# Reading a minibinder interface with PemK

The target is the bacterial growth inhibitor PemK.

Target sequence: MGKFAISRASLRVGEVVLVSFPFSNLQGQKVRPALVLAKAELDDIILCQITSRPYTSKLAIRIRLDDFTKGSLPVVSYVRPNKLFTANSSIIKKTAGQLTLTVTKSILKSVRSLFIL

Starting minibinder: SAAEELLKFLKKHGQPYSSKFKKKVKENPKLAKKLLKALKKLQKAREKGEETSEAREDVMDAFIEIIAYDFVDGKKLIIEPRDEDDQ

Predicted starting complex, target first:
């Protein structure tokens, strides 16, 4: 029971986490930022990608230092609300920060808009 | 030192860092130098109005390399804001 991965059930919506993804070539794992959107069953977390590359999509949501209440990322980054994925909390390597409620709500609105008929 | 120069650069540009990050870069001057080089590359690209994608990725990769190492043993680290005035 001693892994803090179980305590990751206390992860909060709007937390920026570093998650480990295997490469397709499997030369190693690559750690990338992602945004926690929701908790799911069985310690699964719903997330969306964050990229440091400038991103021209109208869906992209820019996050910068002032958008964090805790922690930070070293460059202005872009949340990709349409790049959703589910992962077990065990792949979370580190919490990098927490976004403001205002920015988090804006991102969630963008995610919800993907499903509007 | 590379670590001291990096930390001054971060403070000058309003980028917070934790005491654990500070310790990590002081103990790992190659990592500190790598991140500092990437940050300066990004600064130059911005000043020249050039494409920044590669430099941004270099900064993110170097930053993660510094902080993800502490996570190898399963210990969670939270990066907290630091005072911006380091006299």
């Amino acid at each position: 029971m001693g892994k803090f991965a179980i305590s990751r059930a206390s992860l909060r919506v709007g937390e920026v986490v570093l998650v480990s993804f295997p490469f397709s070539n499997l030369q190693g794992q690559k750690v990338r930022p992602a945004l926690v959107l929701a908790k799911a069953e069985l310690d699964d977390i719903i997330l969306c990608q964050i990229t440091s590359r400038p991103y021209t999509s109208k869906l992209a949501i820019r996050i910068r230092l002032d958008d964090f209440t805790k922690g930070s990322l070293p460059v202005v980054s872009y949340v990709r609300p349409n790049k959703l994925f589910t992962a077990n909390s065990s792949i979370i390597k580190k919490t990098a920060g927490q976004l403001t409620l205002t920015v988090t709500k804006s991102i969630l609105k963008s995610v919800r808009s993907l499903f509007i008929l | 030192s590379a670590a001291e120069e990096l930390l001054k650069f971060l403070k000058k540009h309003g980028q917070p860092y934790s005491s654990k990050f500070k310790k990590k870069v002081k103990e790992n001057p190659k990592l500190a130098k790598k991140l500092l080089k990437a940050l300066k590359k990004l600064q130059k690209a911005r000043e020249k109005g050039e494409e920044t994608s590669e430099a941004r990725e270099d900064v993110m990769d170097a930053f993660i390399e510094i902080i993800a190492y502490d996570f190898v043993d399963g210990k969670k680290l939270i990066i907290e804001p630091r005072d911006e005035d380091d006299q």

Every structure and outcome here comes from computation, and none has been measured in an experiment.

## The central helix and the loop after it

What happens when we change the binder's phenylalanine 63 to tyrosine?

Prediction: The modelled interface improves. Either ring rests against target Pro74, but the binder shifts, and its Asp61 gains a salt bridge to target Lys30 while its Arg56 gains a hydrogen bond to the backbone of target Ser52. The added hydroxyl may therefore act indirectly. This design becomes the parent, the best so far, on which the next step builds.

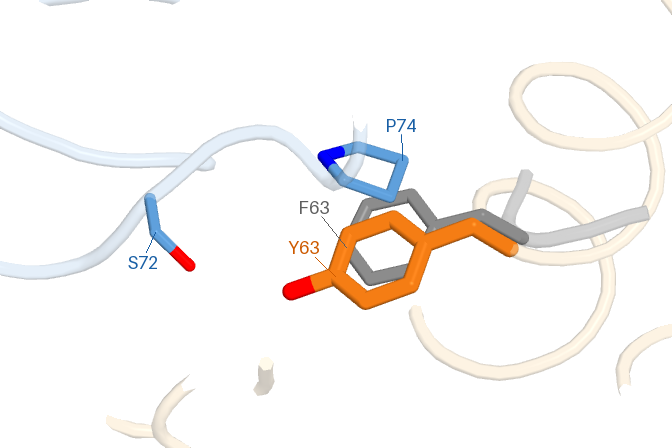
Phenylalanine 63 to tyrosine beside target Ser72 and Pro74, with the old side chain gray, the new one orange and target residues blue. Only one of the repeated predictions is pictured each time, with dashes for its possible hydrogen bonds; the discussion ignores those that don't recur across predictions.

How about changing aspartate 70 to leucine, in the loop after the helix?

Prediction: The effect is negative. Binder Asp70 forms a salt bridge with target Lys94, whereas the uncharged leucine finds no lasting partner. Losing that pairing plausibly costs this parent, which we keep.

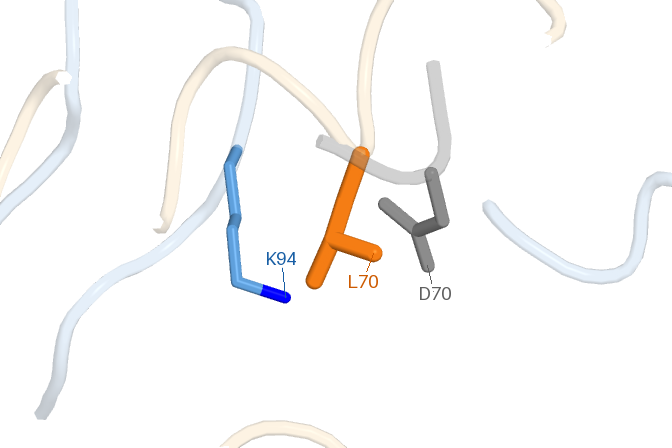
Aspartate 70 to leucine, with target Lys94.

Back on the helix, what follows from changing valine 59 to methionine?

Prediction: The calculation strongly disfavors it. Binder Val59 fits against target Pro74 and Val75, and with methionine the binder cannot be placed reliably. The site may have room only for a compact side chain.

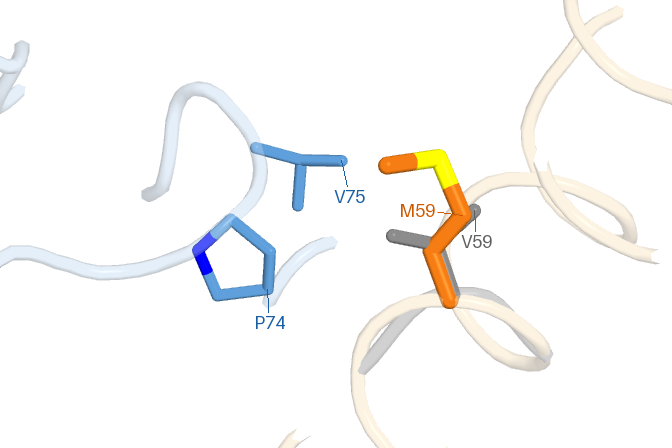
Valine 59 to methionine, with target Pro74 and Val75.

## The front loop, the helix and the tail

Suppose we change proline 16 to isoleucine in the front loop, and arginine 56 to threonine on the helix?

Prediction: The modelled interface deteriorates sharply. Binder Pro16 lies against target Leu65, while isoleucine only grazes target Ser72. Threonine touches target Ser52 and Val75 but lacks arginine's hydrogen bonds to the target backbone at Ser52 and Val76. Binder Gln15 also loses its hydrogen bonds. Either change could be responsible.

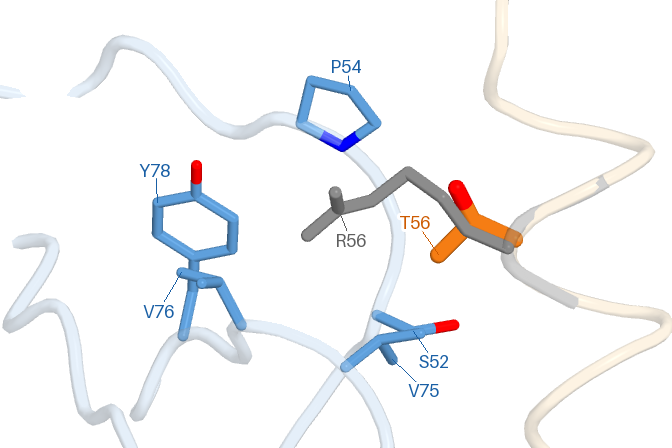
Arginine 56 to threonine among target Ser52, Pro54, Val75, Val76 and Tyr78.

What if the changes are glutamine 15 to phenylalanine and, in the binder's tail, arginine 82 to aspartate?

Prediction: The pair is disfavored. Binder Gln15 hydrogen-bonds to target Ser72 and the backbone of Leu73. Phenylalanine covers the same stretch but cannot make those bonds, which may be a poor trade. Binder Asp82, which merely brushes target Ile6, could also contribute.

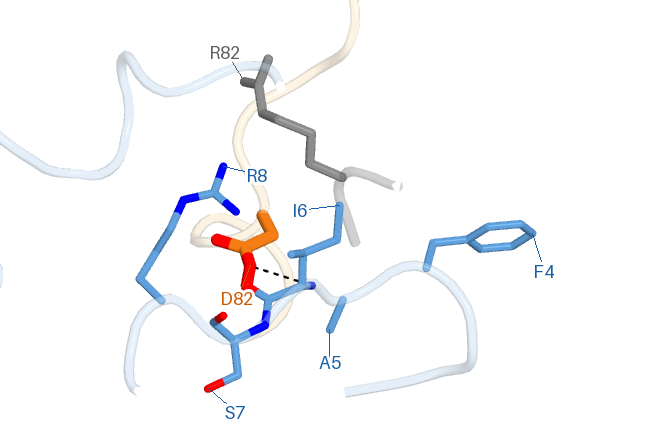
Arginine 82 to aspartate near target Phe4 through Arg8, with the old binder overlaid on the new pose.

How does aspartate 70 to leucine fare alongside arginine 82 to leucine?

Prediction: The net effect is negative. Unlike the arginine, binder Leu82 settles among target Arg8, Leu11, Ile92, Lys94 and Thr95, and makes a backbone hydrogen bond with target Lys93. Yet binder position 70 again loses its salt bridge, and the new contacts apparently do not compensate.

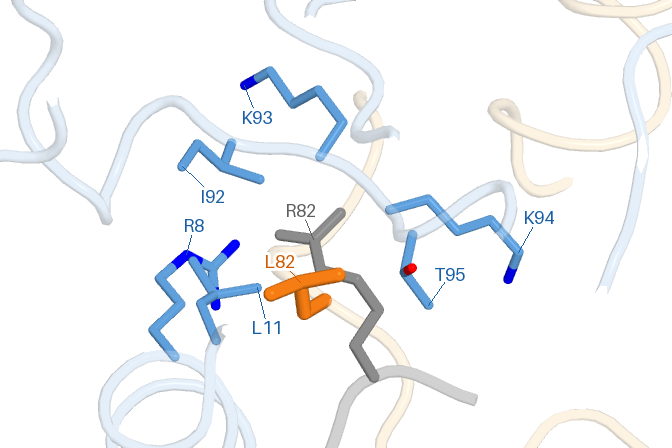
Arginine 82 to leucine, with target Arg8, Leu11 and Ile92 through Thr95.

What comes of a step confined to the tail, arginine 82 to aspartate with glutamine 87 to threonine?

Prediction: The modelled interface deteriorates. Neither position holds the target steadily before or after, so their contacts do not explain the result.

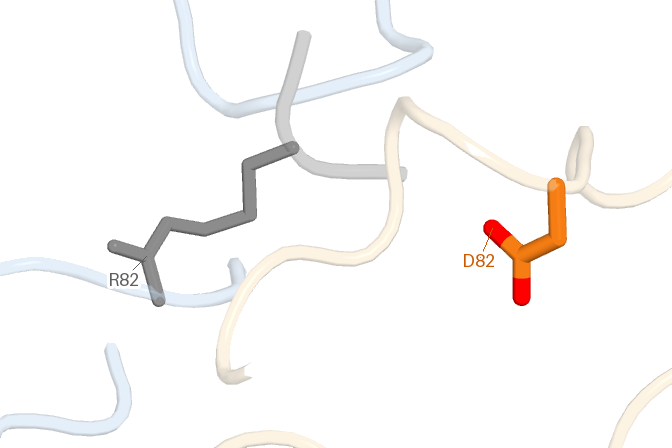
Arginine 82 to aspartate, with the old binder overlaid on the new pose and no target residue near enough to draw.

## The helix face

What happens with arginine 56 to leucine, tyrosine 63 to phenylalanine and isoleucine 64 to leucine together?

Prediction: They are strongly disfavored, and no dependable arrangement emerges. Leucine cannot supply the side-chain hydrogen bonds of binder Arg56, the earlier tyrosine change is undone, and binder position 64 presents a different shape where it met target Leu18 and Val31. We cannot separate these possible costs.

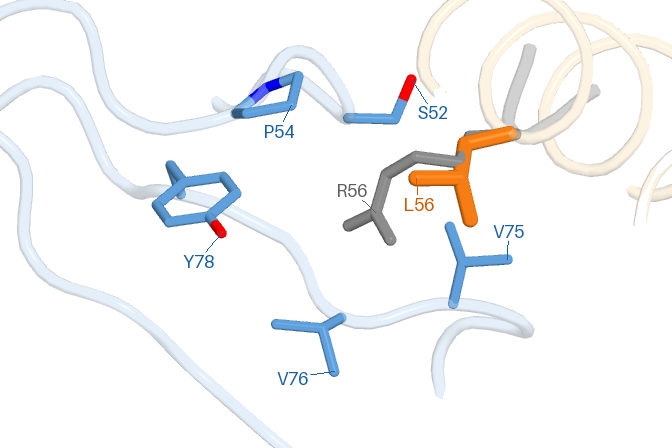
Arginine 56 to leucine, with target Ser52, Pro54, Val75, Val76 and Tyr78.

And glutamate 57 to tyrosine combined with valine 59 to methionine?

Prediction: The effect is strongly negative, with the binder's placement uncertain. Tyrosine lacks the charge that pairs binder Glu57 with target Arg53. However, the methionine alone already does comparable harm, so we learn little about position 57.

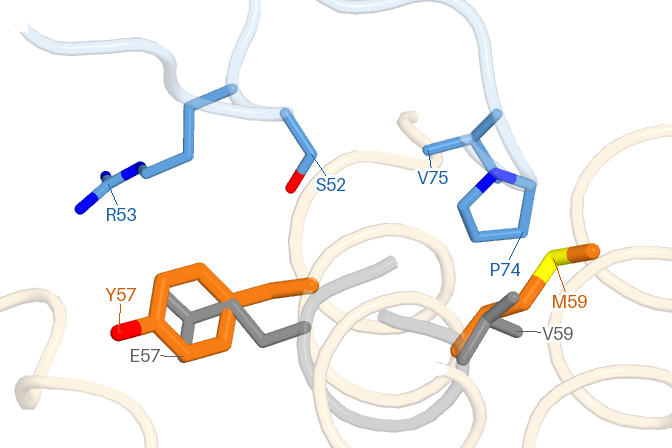
Glutamate 57 to tyrosine and valine 59 to methionine, with target Ser52, Arg53, Pro74 and Val75.

Where do tyrosine 63 to leucine, aspartate 70 to glutamate and glutamate 84 to arginine take us?

Prediction: The modelled interface deteriorates greatly. In the parent, Tyr63 meets target Pro74, Asp70 pairs with target Lys94, and Glu84 has no regular partner. Aromatic rings stack well on proline, so losing the ring is a reasonable suspect, but there is no trustworthy new structure to check.

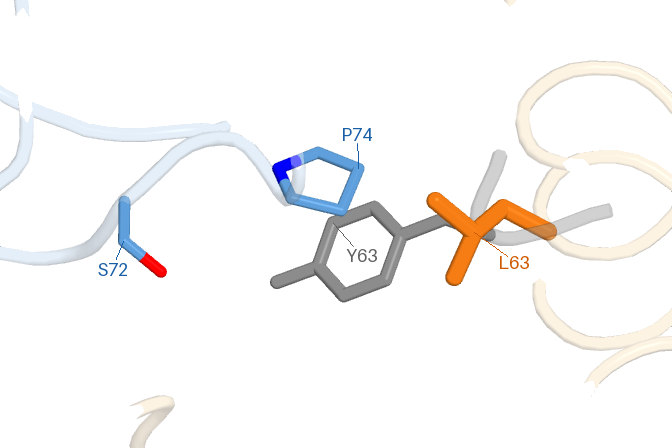
Tyrosine 63 to leucine beside target Ser72 and Pro74, with the variant overlaid on the parent's pose.

## The helix ends and neighboring loops

What do you expect from alanine 68 to threonine with glutamine 87 to arginine?

Prediction: The calculation disfavors them. Binder Ala68 skims target Lys94, and threonine only skims target Leu18 and Lys93, while binder position 87 stays free. The binder shifts and loses its Asp70 salt bridge, perhaps with too little packing in return.

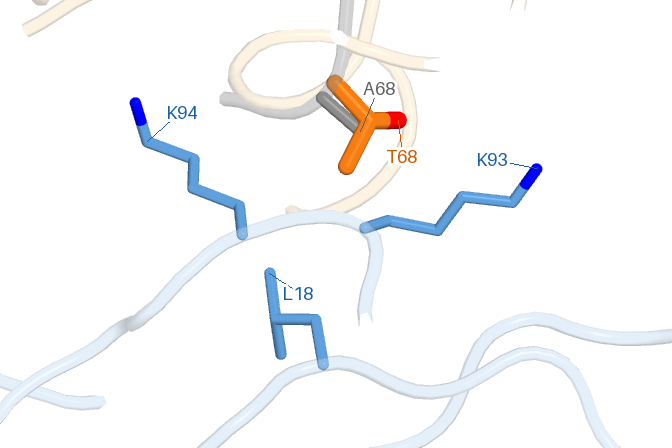
Alanine 68 to threonine, with target Leu18, Lys93 and Lys94.

How about proline 16 to lysine, tyrosine 63 to phenylalanine and arginine 82 to leucine?

Prediction: The combined effect is negative. Binder position 16 leaves target Leu65, the ring stays on target Pro74, and binder Leu82 now only grazes target Ser7, so its earlier packing does not recur. Salt bridges to target Lys30 and Lys94 also vanish, which may contribute.

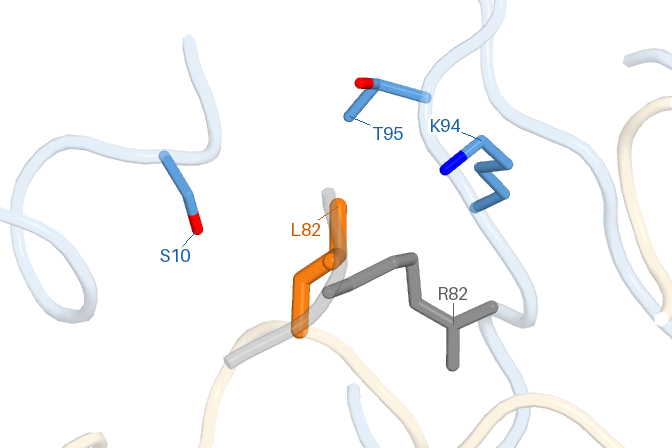
Arginine 82 to leucine near target Ser10, Lys94 and Thr95, with the old binder overlaid on the new pose.

What if we change arginine 56 to glutamate and valine 59 to phenylalanine?

Prediction: This step is heavily disfavored. The binder docks differently, with Glu56 pairing with target Lys30 and Phe59 lying against target Phe23 and Gln27. Reversed charge and added bulk probably suit the original site around target Pro74 poorly, though neither is tested alone here.

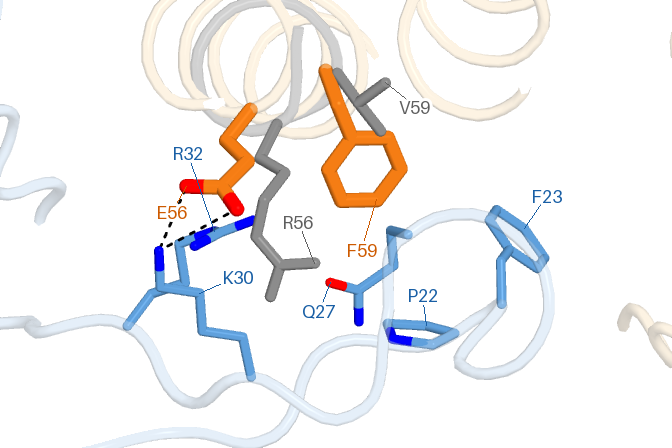
Arginine 56 to glutamate and valine 59 to phenylalanine near target Phe23, Gln27, Lys30 and Arg32, with the old binder overlaid on the new pose.

What follows from phenylalanine 71 to glutamine with glutamine 87 to threonine?

Prediction: The modelled interface deteriorates. Neither loop position has a persistent target contact in either design. The cost may be indirect, since the binder moves and gives up its salt bridges to target Lys30 and Lys94. The parent still carries only the Tyr63 change.

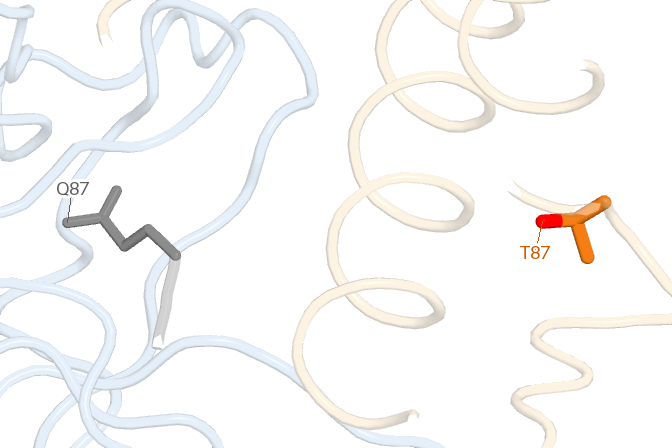
Glutamine 87 to threonine, with the old binder overlaid on the new pose and no target residue within drawing range.

Suppose we change isoleucine 67 to valine and alanine 68 to leucine?

Prediction: The calculation favors the pair. Binder Val67 keeps the contact with target Leu18 and adds Lys94, while binder Leu68 lies against target Val31 and Lys94, where alanine scarcely reached. Valine and the hydrocarbon stem of lysine are good partners for leucine, and this fuller packing appears to outweigh losing the binder's Asp70 salt bridge. Both changes enter the parent and share the credit.

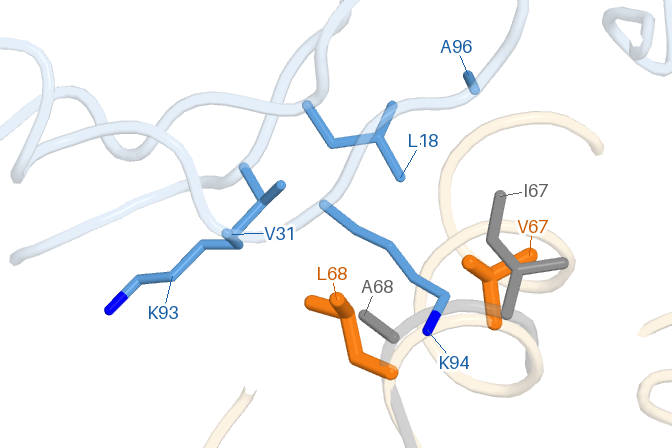
Isoleucine 67 to valine and alanine 68 to leucine, with target Leu18, Val31, Lys93, Lys94 and Ala96.

## The tail and the contacts with the target backbone

What is the result of valine 72 to glycine, isoleucine 79 to threonine and proline 81 to alanine?

Prediction: The effect is positive, and all three are carried forward. These positions, in the binder's loop and tail helix, make no sustained target contact before or after. The binder shifts, but the contacts leave the gain unexplained.

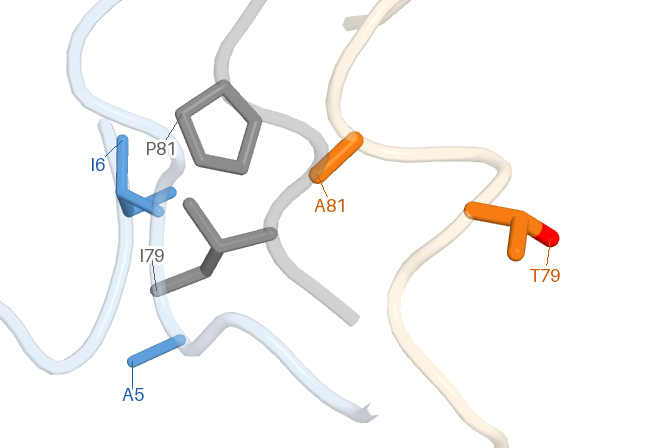
Isoleucine 79 to threonine and proline 81 to alanine near target Ala5 and Ile6, with the old binder overlaid on the new pose.

How does this parent respond to arginine 56 to methionine with arginine 82 to leucine?

Prediction: The changes are disfavored, so the parent stays. Binder Arg56 rests on target Ser52 and Pro54 and hydrogen-bonds to the backbone of Val76, whereas methionine touches only target Val75. Binder position 82 remains unengaged, making the loss of Arg56 the likelier cause.

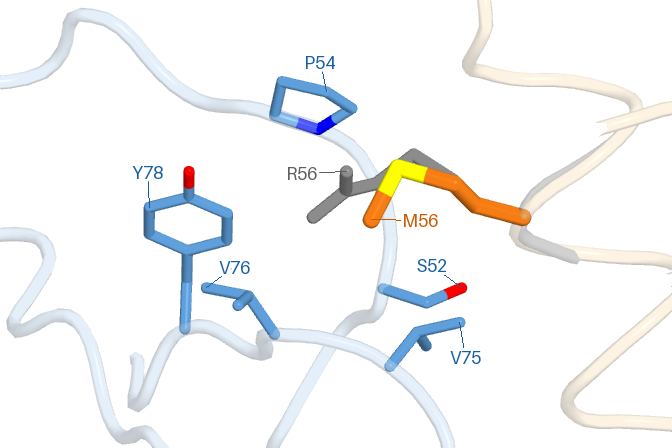
Arginine 56 to methionine, with target Ser52, Pro54, Val75, Val76 and Tyr78.

## The whole interface

The best design carries Tyr63, Val67, Leu68, Gly72, Thr79 and Ala81. Its interface is modelled with confidence, and the calculation strongly favors it over the start.

Final sequence: SAAEELLKFLKKHGQPYSSKFKKKVKENPKLAKKLLKALKKLQKAREKGEETSEAREDVMDAYIEIVLYDFGDGKKLITEARDEDDQ

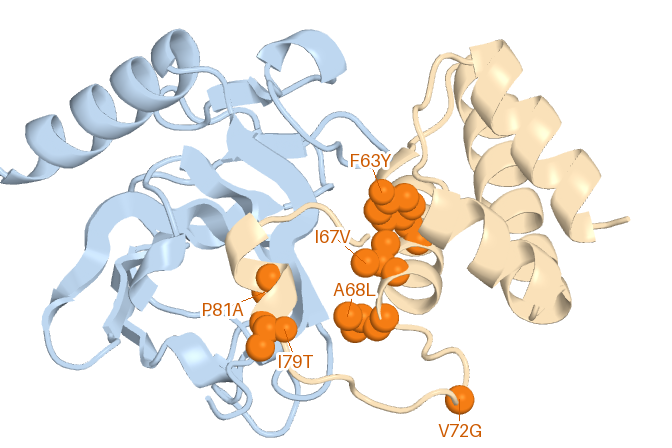
The final complex, with the target pale blue, the binder pale orange and side chains that differ from the start as orange spheres.

What does PemK want from a binder? The predictions favor a helix with a closely fitted nonpolar face. Compact Val59, Met60 and aromatic Tyr63 gather around target Pro74, with tyrosine preferred to phenylalanine. Farther along, the binder's aliphatic Ile64, Val67 and Leu68 cover target Leu18, Val31 and Lys94.

Around that face, the favored designs keep specific polar partners. Binder Arg56 bonds to the backbone of target Val76, and the acidic Glu57 and Asp61 pair with target Arg53 and Lys30. In the binder's front loop, Gln15 bonds to target Ser72 and Leu73, while Pro16 rests on target Leu65.

The predictions argue against a longer side chain at binder position 59 and, from combined changes only, against replacing Gln15, Pro16 or Arg56 or removing the ring at 63. They also discourage giving up the Asp70 salt bridge without better helix packing in exchange, or counting on extra tail contacts to improve the interface.